Side-chain changes in a minibinder against an ArsR-type protein

The target was a bacterial HTH arsR-type domain-containing protein.

Target sequence: MPPACCTIDLDGAERERFTGMLKAAGNPVRFEILSFLVTHPGCITGDIVSHLPIAQATVSQHLKVLRTAGWIEGEIEGPAVCYSLSADAIAWFRLTVARIF

Starting minibinder sequence: SEREERIVRAAEELYDELEDDEDRGSFFALVFAALARRRMPPLFESPRFREFFRRHRAAARRYFIEAGGEDEEEFEEFFLSQFEFFALIMDR

The two are predicted to dock like this:
């Protein structure tokens, strides 16, 4: 019997992940980082700092929040870390949105 | 339609679970992108969706300003760029 009203059918861990991703993407600076990485995958921190005229330490803090939330992955490439959107996390996010909307 | 009302109720429930304006900053752009992707009837045909959006868009604007945004024109640009971002990742 289908429910009479639409409820979010996510368990506790799924809800935490989904809402954490929304929170991380809601900040204007973090959003600009995400938007930049959509079109420039594999960028190092210096590339992001050059795009955003804010201090490198501040960019690094935002990258940590985005990585912790699951939006981005970092890979060590020599002395630098290359950042890109996490394809697995984005696929999960897309499917989760489709379950709700 | 019944489907549209169920979607709006799910959006309201999730919005309430996000707890504060910081958590809700990108929510409306996501909802618009999801609905546009499904090729649903125009979003503005549903009075319930229009009321939900109107009420909660103001909250998103307050968060944007509190986070360092300067004015309403910048908020509109920010909202549109969020819509485009979510539309892109929904197609990937």
């Amino acid at each position: 019997m289908p429910p009479a009203c639409c409820t979010i059918d996510l368990d506790g861990a799924e809800r935490e992940r989904f809402t954490g991703m929304l929170k991380a993407a809601g900040n204007p600076v973090r959003f600009e980082i995400l938007s930049f990485l959509v079109t420039h995958p594999g960028c190092i921190t210096g590339d992001i700092v050059s795009h955003l005229p804010i201090a490198q330490a501040t960019v690094s803090q935002h990258l940590k929040v985005l990585r912790t939330a699951g939006w981005i992955e970092g890979e060590i490439e020599g002395p630098a870390v290359c950042y890109s959107l996490s394809a697995d996390a984005i696929a999960w996010f897309r499917l989760t949105v489709a379950r709700i909307f | 339609s019944e489907r549209e009302e169920r979607i709006v109720r799910a959006a309201e429930e999730l919005y309430d679970e996000l707890e504060d304006d910081e958590d809700r900053g990108s929510f409306f752009a996501l909802v618009f992108a999801a609905l546009a992707r499904r090729r649903m009837p125009p979003l503005f045909e549903s009075p319930r969706f229009r009321e939900f959006f109107r009420r909660h868009r103001a909250a998103a604007r307050r968060y944007f300003i509190e986070a360092g945004g300067e004015d309403e024109e910048e908020f509109e640009e920010f909202f549109l760029s969020q819509f485009e971002f979510f539309a892109l990742i929904m197609d990937r």

Every structure and every verdict on binding here came from prediction, not measurement.

The first mutant carried R37Q and came out about level with the starting design in the prediction. Neither Arg37, in the binder's second helix, nor the glutamine that replaced it held a steady contact with the target, so the positive charge there seemed to matter little. The starting sequence remained the working design.

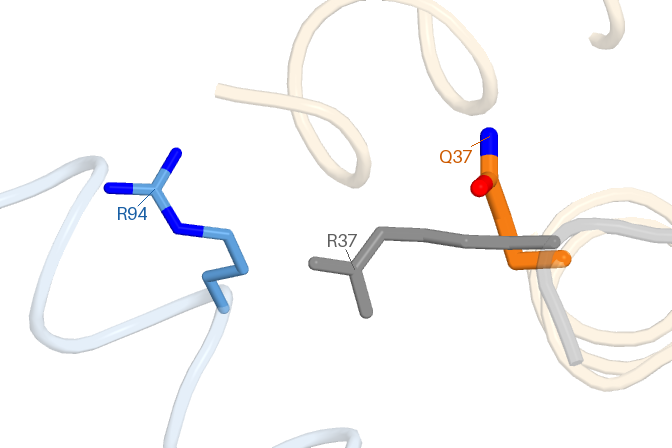
R37Q is shown with target Arg94, with the old side chain in gray, the new one in orange and the target in blue. Here and below, any dashes link polar atoms that lie close in one sampled model; some don't hold up in repeat predictions, and the text doesn't count them.

Together, D23L, L30F and M90S were predicted to impair binding. In the binder's second helix, Asp23 had grazed target Lys23, and Leu30 had lightly met target Phe18 and Leu22. Met90, in the fifth helix, had rested against target Arg94 and Val97. The mutant could not be placed reliably on the target, so its contacts were unknown. A lost charge, a crowding ring or the loss of methionine's nonpolar surface could each have contributed. None of the changes was kept.

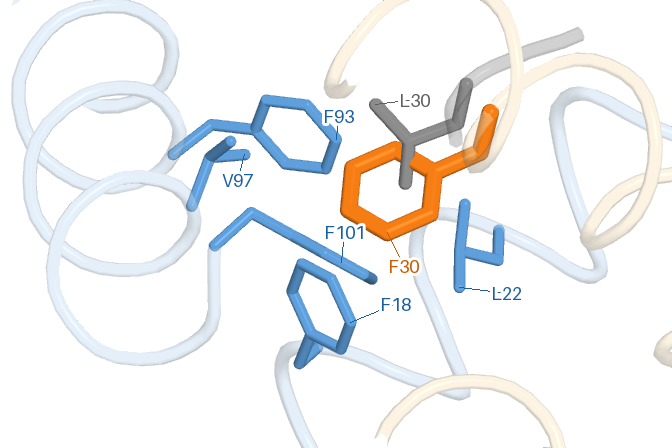
L30F is shown with target Phe18, Leu22, Phe93, Val97 and Phe101.

The pair F86H and R92N gave a predicted loss and was dropped. Binder Phe86, in the fifth helix, had leaned against target Phe93, while the binder's terminal Arg92 had made a backbone hydrogen bond to target Arg94. No dependable arrangement emerged for the mutant. Histidine is more polar than phenylalanine and may have suited that nonpolar contact less well, though its effect could not be separated from that of R92N.

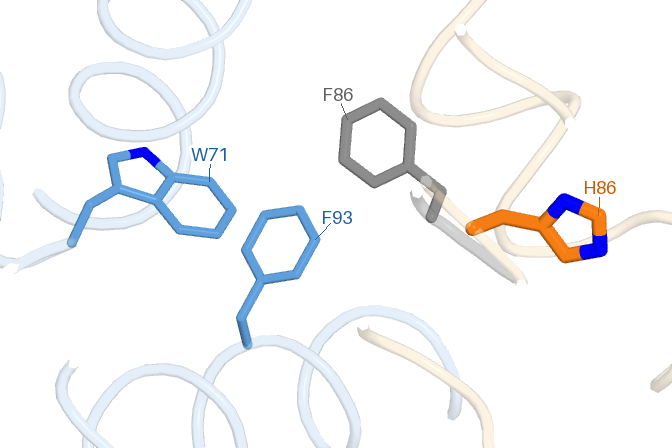
F86H is shown with target Trp71 and Phe93.

A mutant combining A34W, R38L and S81W came out behind in the prediction. Binder Ala34, in the second helix, had sat against target Phe101, and binder Ser81, in the fifth, against target Phe31. The binder's loop residue Arg38 had lacked a steady partner. Tryptophan may have been too bulky where small side chains had faced target rings, but the modelled complex was too uncertain to confirm this. The working design stayed as it was.

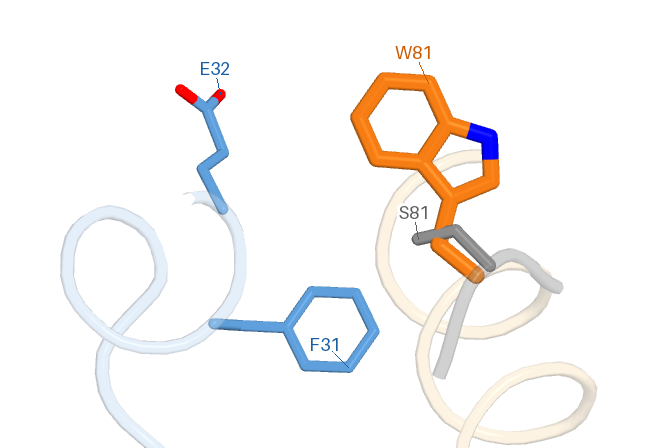
S81W is shown with target Phe31 and Glu32.

With E17D, E22W and A34V, predicted binding was essentially unchanged. Asp17, in the binder's first helix, preserved the salt bridge that glutamate had made with target Arg15, so the shorter acid still reached. In the second helix, Trp22 gave up a faint contact with target Lys23, and Val34 lost alanine's contact with target Phe101. Elsewhere, binder Arg9 picked up target Thr7. These shifts may have cancelled or may each have been minor, and the changes were not carried forward.

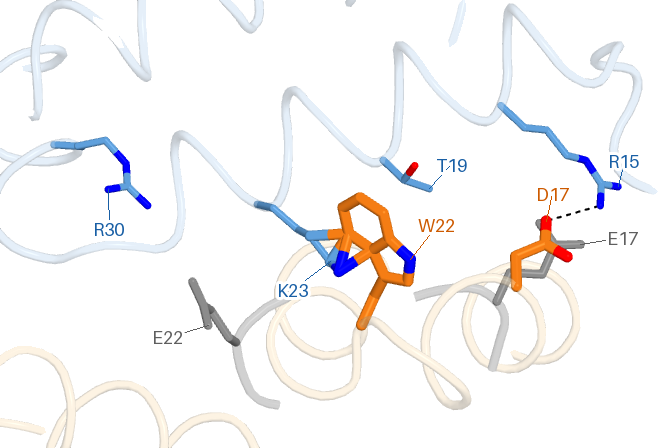
E17D and E22W are shown with target Arg15, Thr19, Lys23 and Arg30.

F27L with R92Q was predicted to improve binding. Leu27, in the binder's second helix, only brushed target Leu22, as phenylalanine had. Binder Gln92 kept a light contact with target Arg94 but lost the backbone hydrogen bond. These local contacts did not explain the gain. In the binder's first helix, however, Glu13 gained a salt bridge with target Arg15 and Leu14 reached target Ile100, suggesting that the binder had settled a little differently. Both changes entered the working design.

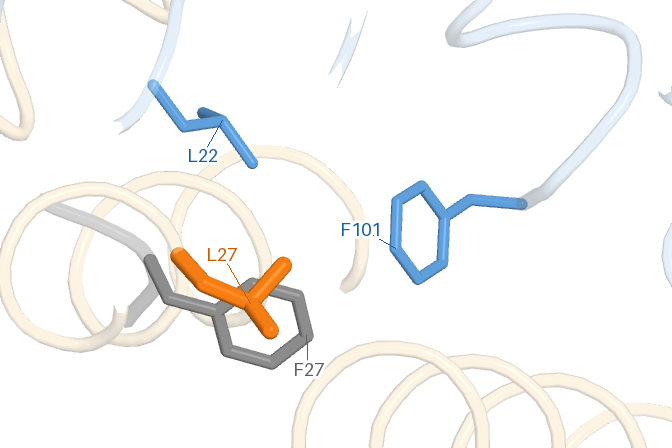
F27L is shown with target Leu22 and Phe101.

Introducing L14I and F86V produced a large predicted loss. Binder Leu14 had nestled among target Ile8, Phe18, Ile100 and Phe101, and isoleucine kept all but Phe18. Binder Val86 met target Phe31 instead of Phe93. The binder's second helix also suffered: Ser26 lost a hydrogen bond to the backbone of target Leu22, while Leu30 and Val31 parted from target Val97 and Phe101, respectively. Both new side chains were hydrophobic but branched close to the backbone, so shape probably mattered at one or both sites. The mutant was discarded.

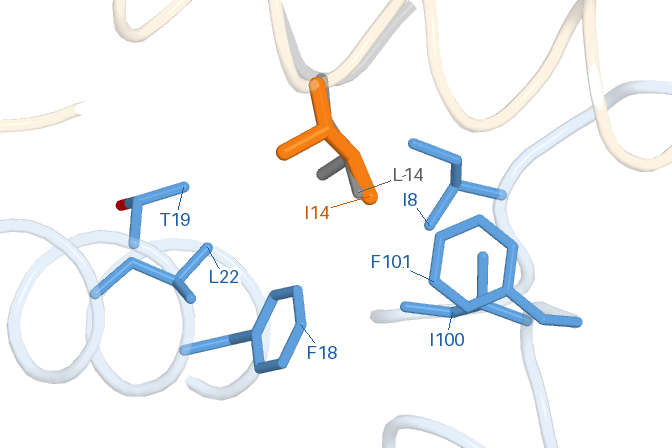
L14I is shown with target Ile8, Phe18, Thr19, Leu22, Ile100 and Phe101.

The mutant bearing L14F, L88F and I89S was predicted to bind far worse and was set aside. Besides replacing Leu14 in its hydrophobic cluster, it altered the binder's fifth helix, where Leu88 had skimmed target Val38 and Ile89 had lain against target Trp71, Ile90 and Phe93. Its position on the target was unresolved. Phenylalanine may have overfilled the space at position 14, and a small polar serine was unlikely to replace isoleucine's packing, but no single change could be blamed.

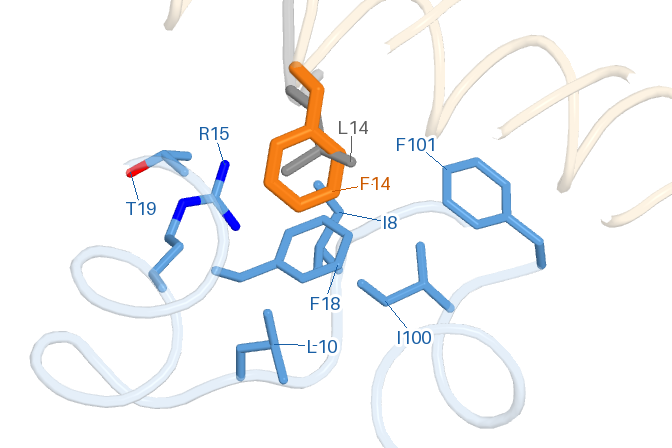
L14F is shown with target residues including Ile8, Phe18, Ile100 and Phe101.

A10N, A11S and E13Q, all in the binder's first helix, came out ahead in the prediction. Asn10 retained alanine's contact with target Ile8 and also reached target Ile100, hydrogen bonding to its backbone. Ser11, like alanine, only grazed target Phe101. Gln13 stayed against target Ile8 but surrendered the salt bridge to target Arg15. Elsewhere, binder Arg3 gained packing against target Phe101 and a hydrogen bond to its backbone, and binder Tyr63 met target Gly26, although binder Leu14 and Asp23 lost some packing. The new bonds to the end of the target chain plausibly outweighed the losses. All three changes joined the working design.

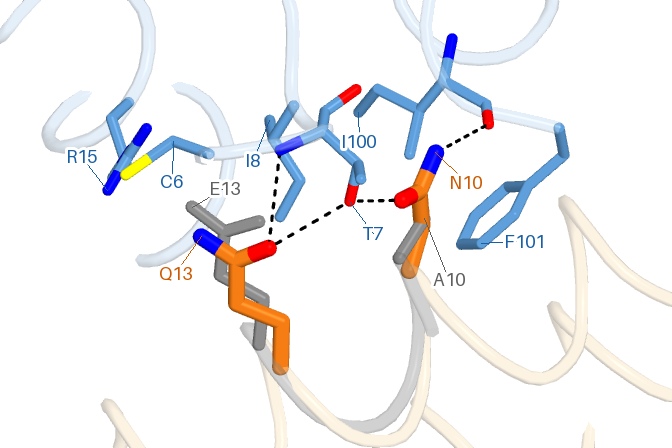
E13Q and A10N are shown with target Cys6, Thr7, Ile8, Arg15, Ile100 and Phe101.

Pairing N10G with M90F was predicted to impair binding severely. Binder Gly10 lost the hydrogen bond to target Ile100 and made only glancing contact with target Thr7 and Ile8, and binder Arg3 no longer lay against target Phe101. Binder Phe90 pressed against target Phe93 and Val97, where methionine in the working design had only brushed target Arg94 and Val97. That added contact did not rescue the mutant. Glycine lacks a side chain and tends to destabilize helices, making it a plausible cause, though the ring could also have fitted poorly. Neither change was retained.

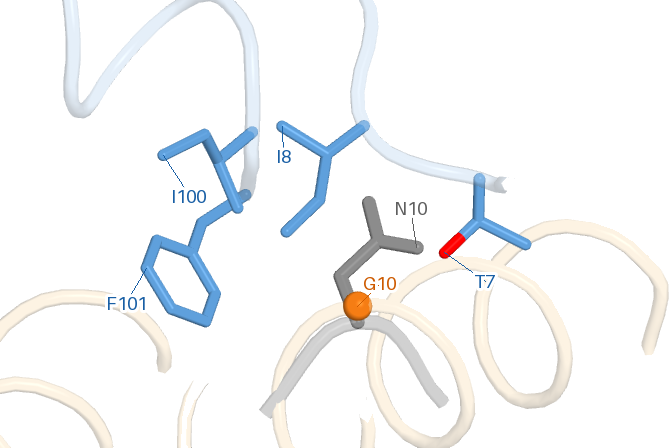
N10G is shown with target Thr7, Ile8, Ile100 and Phe101.

On its own, M90L brought a predicted gain. In place of methionine's loose contacts with target Arg94 and Val97, binder Leu90 settled against Val97. Across the interface, binder Asn10, Ser11 and Leu14 all gained packing against target Phe101, while binder Ile89 lost contact with target Arg94. Leucine favors helices and is less flexible than methionine, and it may have seated the binder more snugly. A preference for a medium-sized aliphatic residue would also fit the serine and phenylalanine results, though those mutants held other changes. Leu90 became part of the working design.

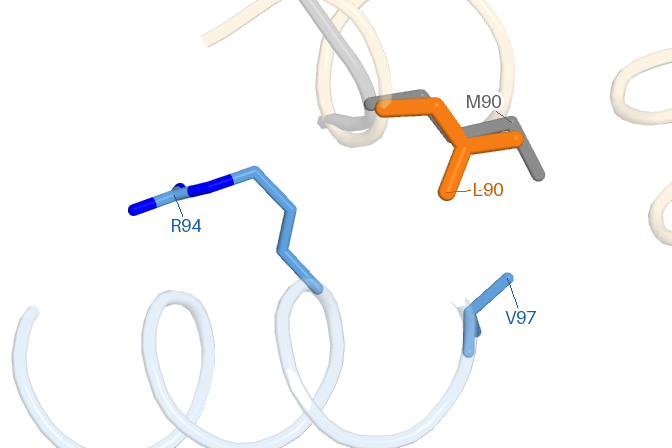
M90L is shown with target Arg94 and Val97.

Y63A fell behind the working design in the prediction. Tyr63, in the binder's fourth helix, had covered target Gly26 and Asn27 and hydrogen bonded to Asn27, whereas alanine made no lasting contact. Tyrosine offers both a broad ring and a polar hydroxyl, and losing them probably cost more than the contacts gained elsewhere could repay. Tyr63 stayed.

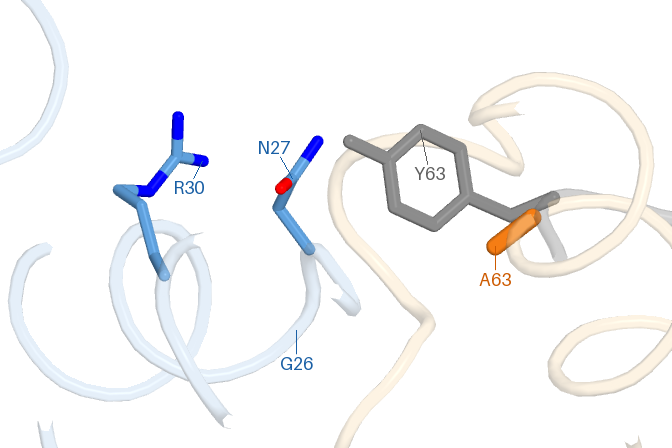
Y63A is shown with target Gly26, Asn27 and Arg30.

For L18E, the prediction was a large loss. Leu18, in the loop after the binder's first helix, had touched target Thr19, and glutamate did too, so the partner alone did not explain the result. Placing a charge there without a salt bridge may have carried a cost in shedding water. Binder Arg3 and Ser11 also lost their hold on target Phe101, although binder Arg38 gained a hydrogen bond to its backbone. The working design kept its leucine.

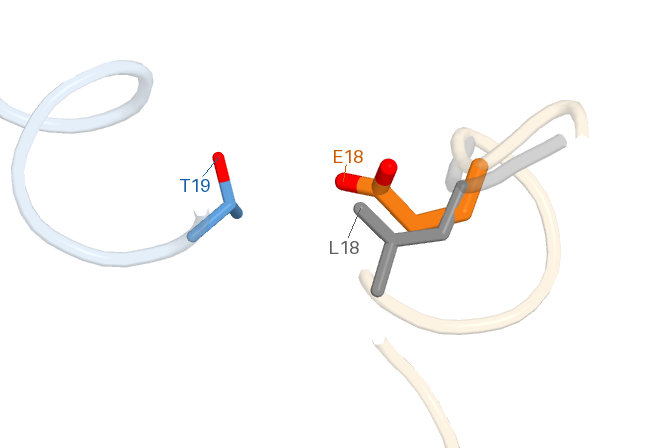
L18E is shown with target Thr19.

The E51D mutant was predicted to bind worse and was not adopted. Neither acid at this position in the binder's fourth helix engaged the target steadily, so direct contacts offered no explanation. Aspartate is a poorer helix former than glutamate, and an indirect shift was possible: binder Asn10 and Ser11 lost packing against target Phe101, while Asn10 gained it against target Ile100.

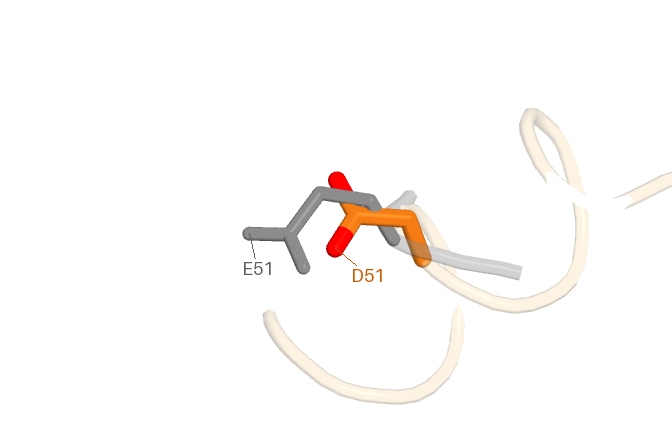
E51D is shown with no target residue near enough to be drawn.

A34I and R38N together came out far behind in the prediction. Binder Ile34 kept alanine's contact with target Phe101 and added target Val97, while binder Asn38 lost arginine's slight contact with Phe101. Binder Asn10 and Ser11 also came away from that ring, and binder Leu30 from target Phe18. Isoleucine may have wedged the surfaces apart, even though the smaller valine had been tolerated in an earlier combination. Yet both losing mutants at position 34 had also replaced Arg38, so the cause remained open. Both changes were left out.

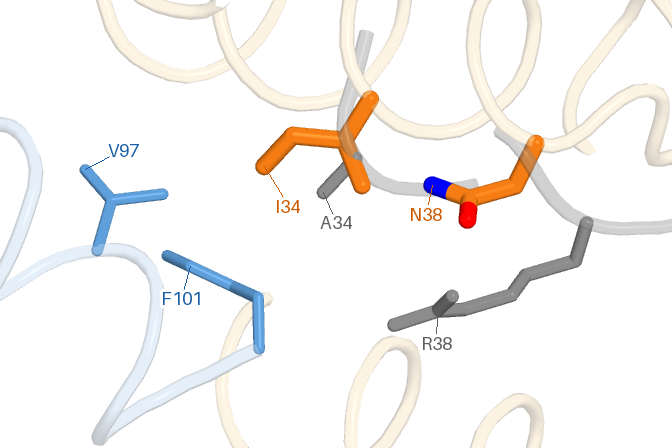
A34I and R38N are shown with target Val97 and Phe101.

The single change Q82E was predicted to impair binding greatly. Gln82, in the binder's fifth helix, had lain against target Phe31 and hydrogen bonded to the backbone of target Ala25. Glutamate kept the packing but lost the bond, and several binder contacts with target Phe101 disappeared too. The two side chains are nearly the same shape, but an amide can donate a hydrogen bond to a backbone carbonyl and a carboxylate cannot. An unpaired charge in place of that donor was the likely problem, and Gln82 was retained.

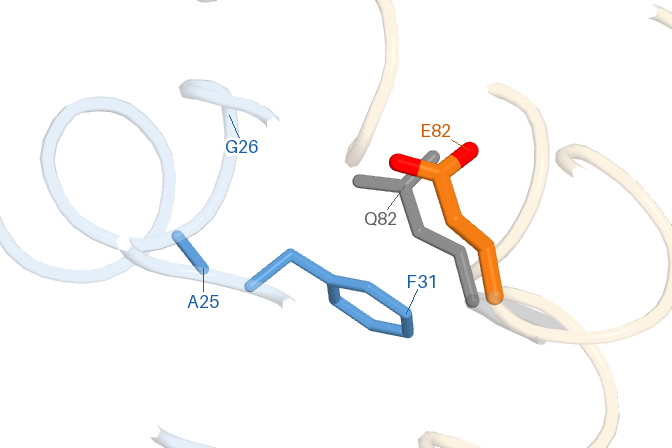
Q82E is shown with target Ala25, Gly26 and Phe31.

Combining R3F, E22W and Q92W led to a large predicted loss. Binder Phe3 only skimmed target Phe101, where arginine had supplied both packing and a hydrogen bond to the backbone. Binder Trp22 moved from target Lys23 to Asn27 and Pro28, and binder Asp23 lost its salt bridge with that lysine. Binder Trp92 exchanged target Arg94 for target Leu85 and Ile90. The new aromatic contacts apparently failed to make up for the lost polar ones. E22W had appeared earlier in a neutral mutant, which cast some suspicion on the other two changes without isolating either. The mutant was not kept.

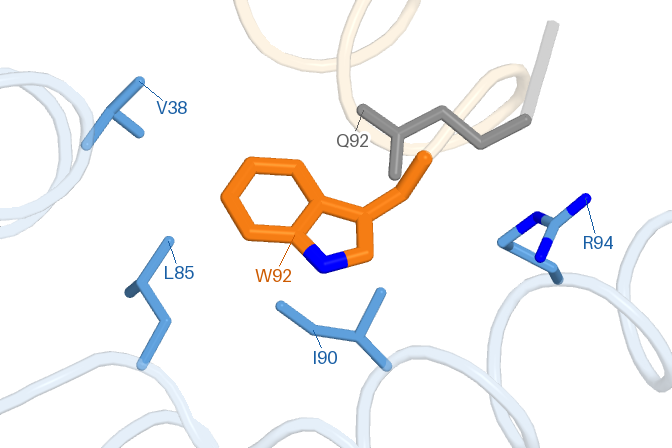
Q92W is shown with target Val38, Leu85, Ile90 and Arg94.

The best design overall was the working design carrying A10N, A11S, E13Q, F27L, M90L and R92Q. It was predicted to bind far better than the start, and its interface was modelled with confidence.

Final sequence: SEREERIVRNSEQLYDELEDDEDRGSLFALVFAALARRRMPPLFESPRFREFFRRHRAAARRYFIEAGGEDEEEFEEFFLSQFEFFALILDQ

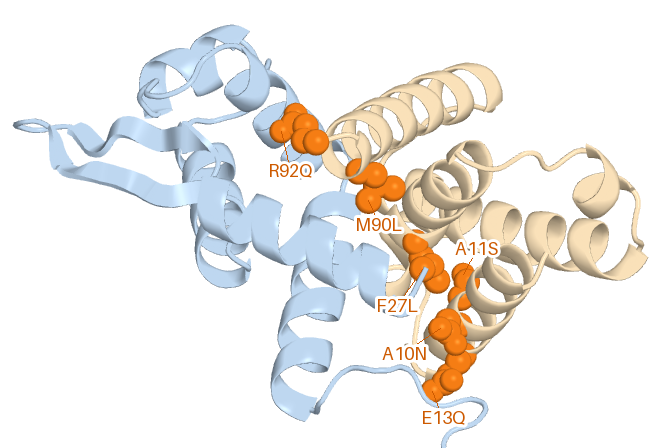
The whole final complex is shown with the target in pale blue, the binder in pale orange and the side chains that differ from the start as orange spheres.

The predictions favored a binder that enclosed the target's terminal Phe101 and covered the neighboring nonpolar surface. Binder Ile7, Leu14, Leu30 and Val31 supplied aliphatic side chains there, alongside the small Ser11 and Ala34, while binder Leu18 covered target Thr19. Binder Phe64, Phe78, Phe85, Phe86 and Ile89 spread over target Pro28, Phe31, Val38, Trp71, Ile90 and Phe93. Single changes gave the clearest support to leucine at binder positions 18 and 90, tyrosine at 63 and glutamine at 82.

Around that packing, the predictions favored polar groups with definite partners. Binder Arg3, Asn10, Ser26 and Gln82 hydrogen bonded to the target backbone, and binder Tyr63 to target Asn27, while acids at binder positions 17 and 23 paired with target Arg15 and Lys23. The predictions disfavored a negative charge at binder position 18 or 82, alanine at 63 and, away from the interface, aspartate at 51. Less certainly, because the changes came in groups, they argued against bulky residues at binder positions 34 and 81, reshaping Leu14, shrinking Phe86 or Ile89, and removing the hydrogen-bonding side chains at positions 3 and 10.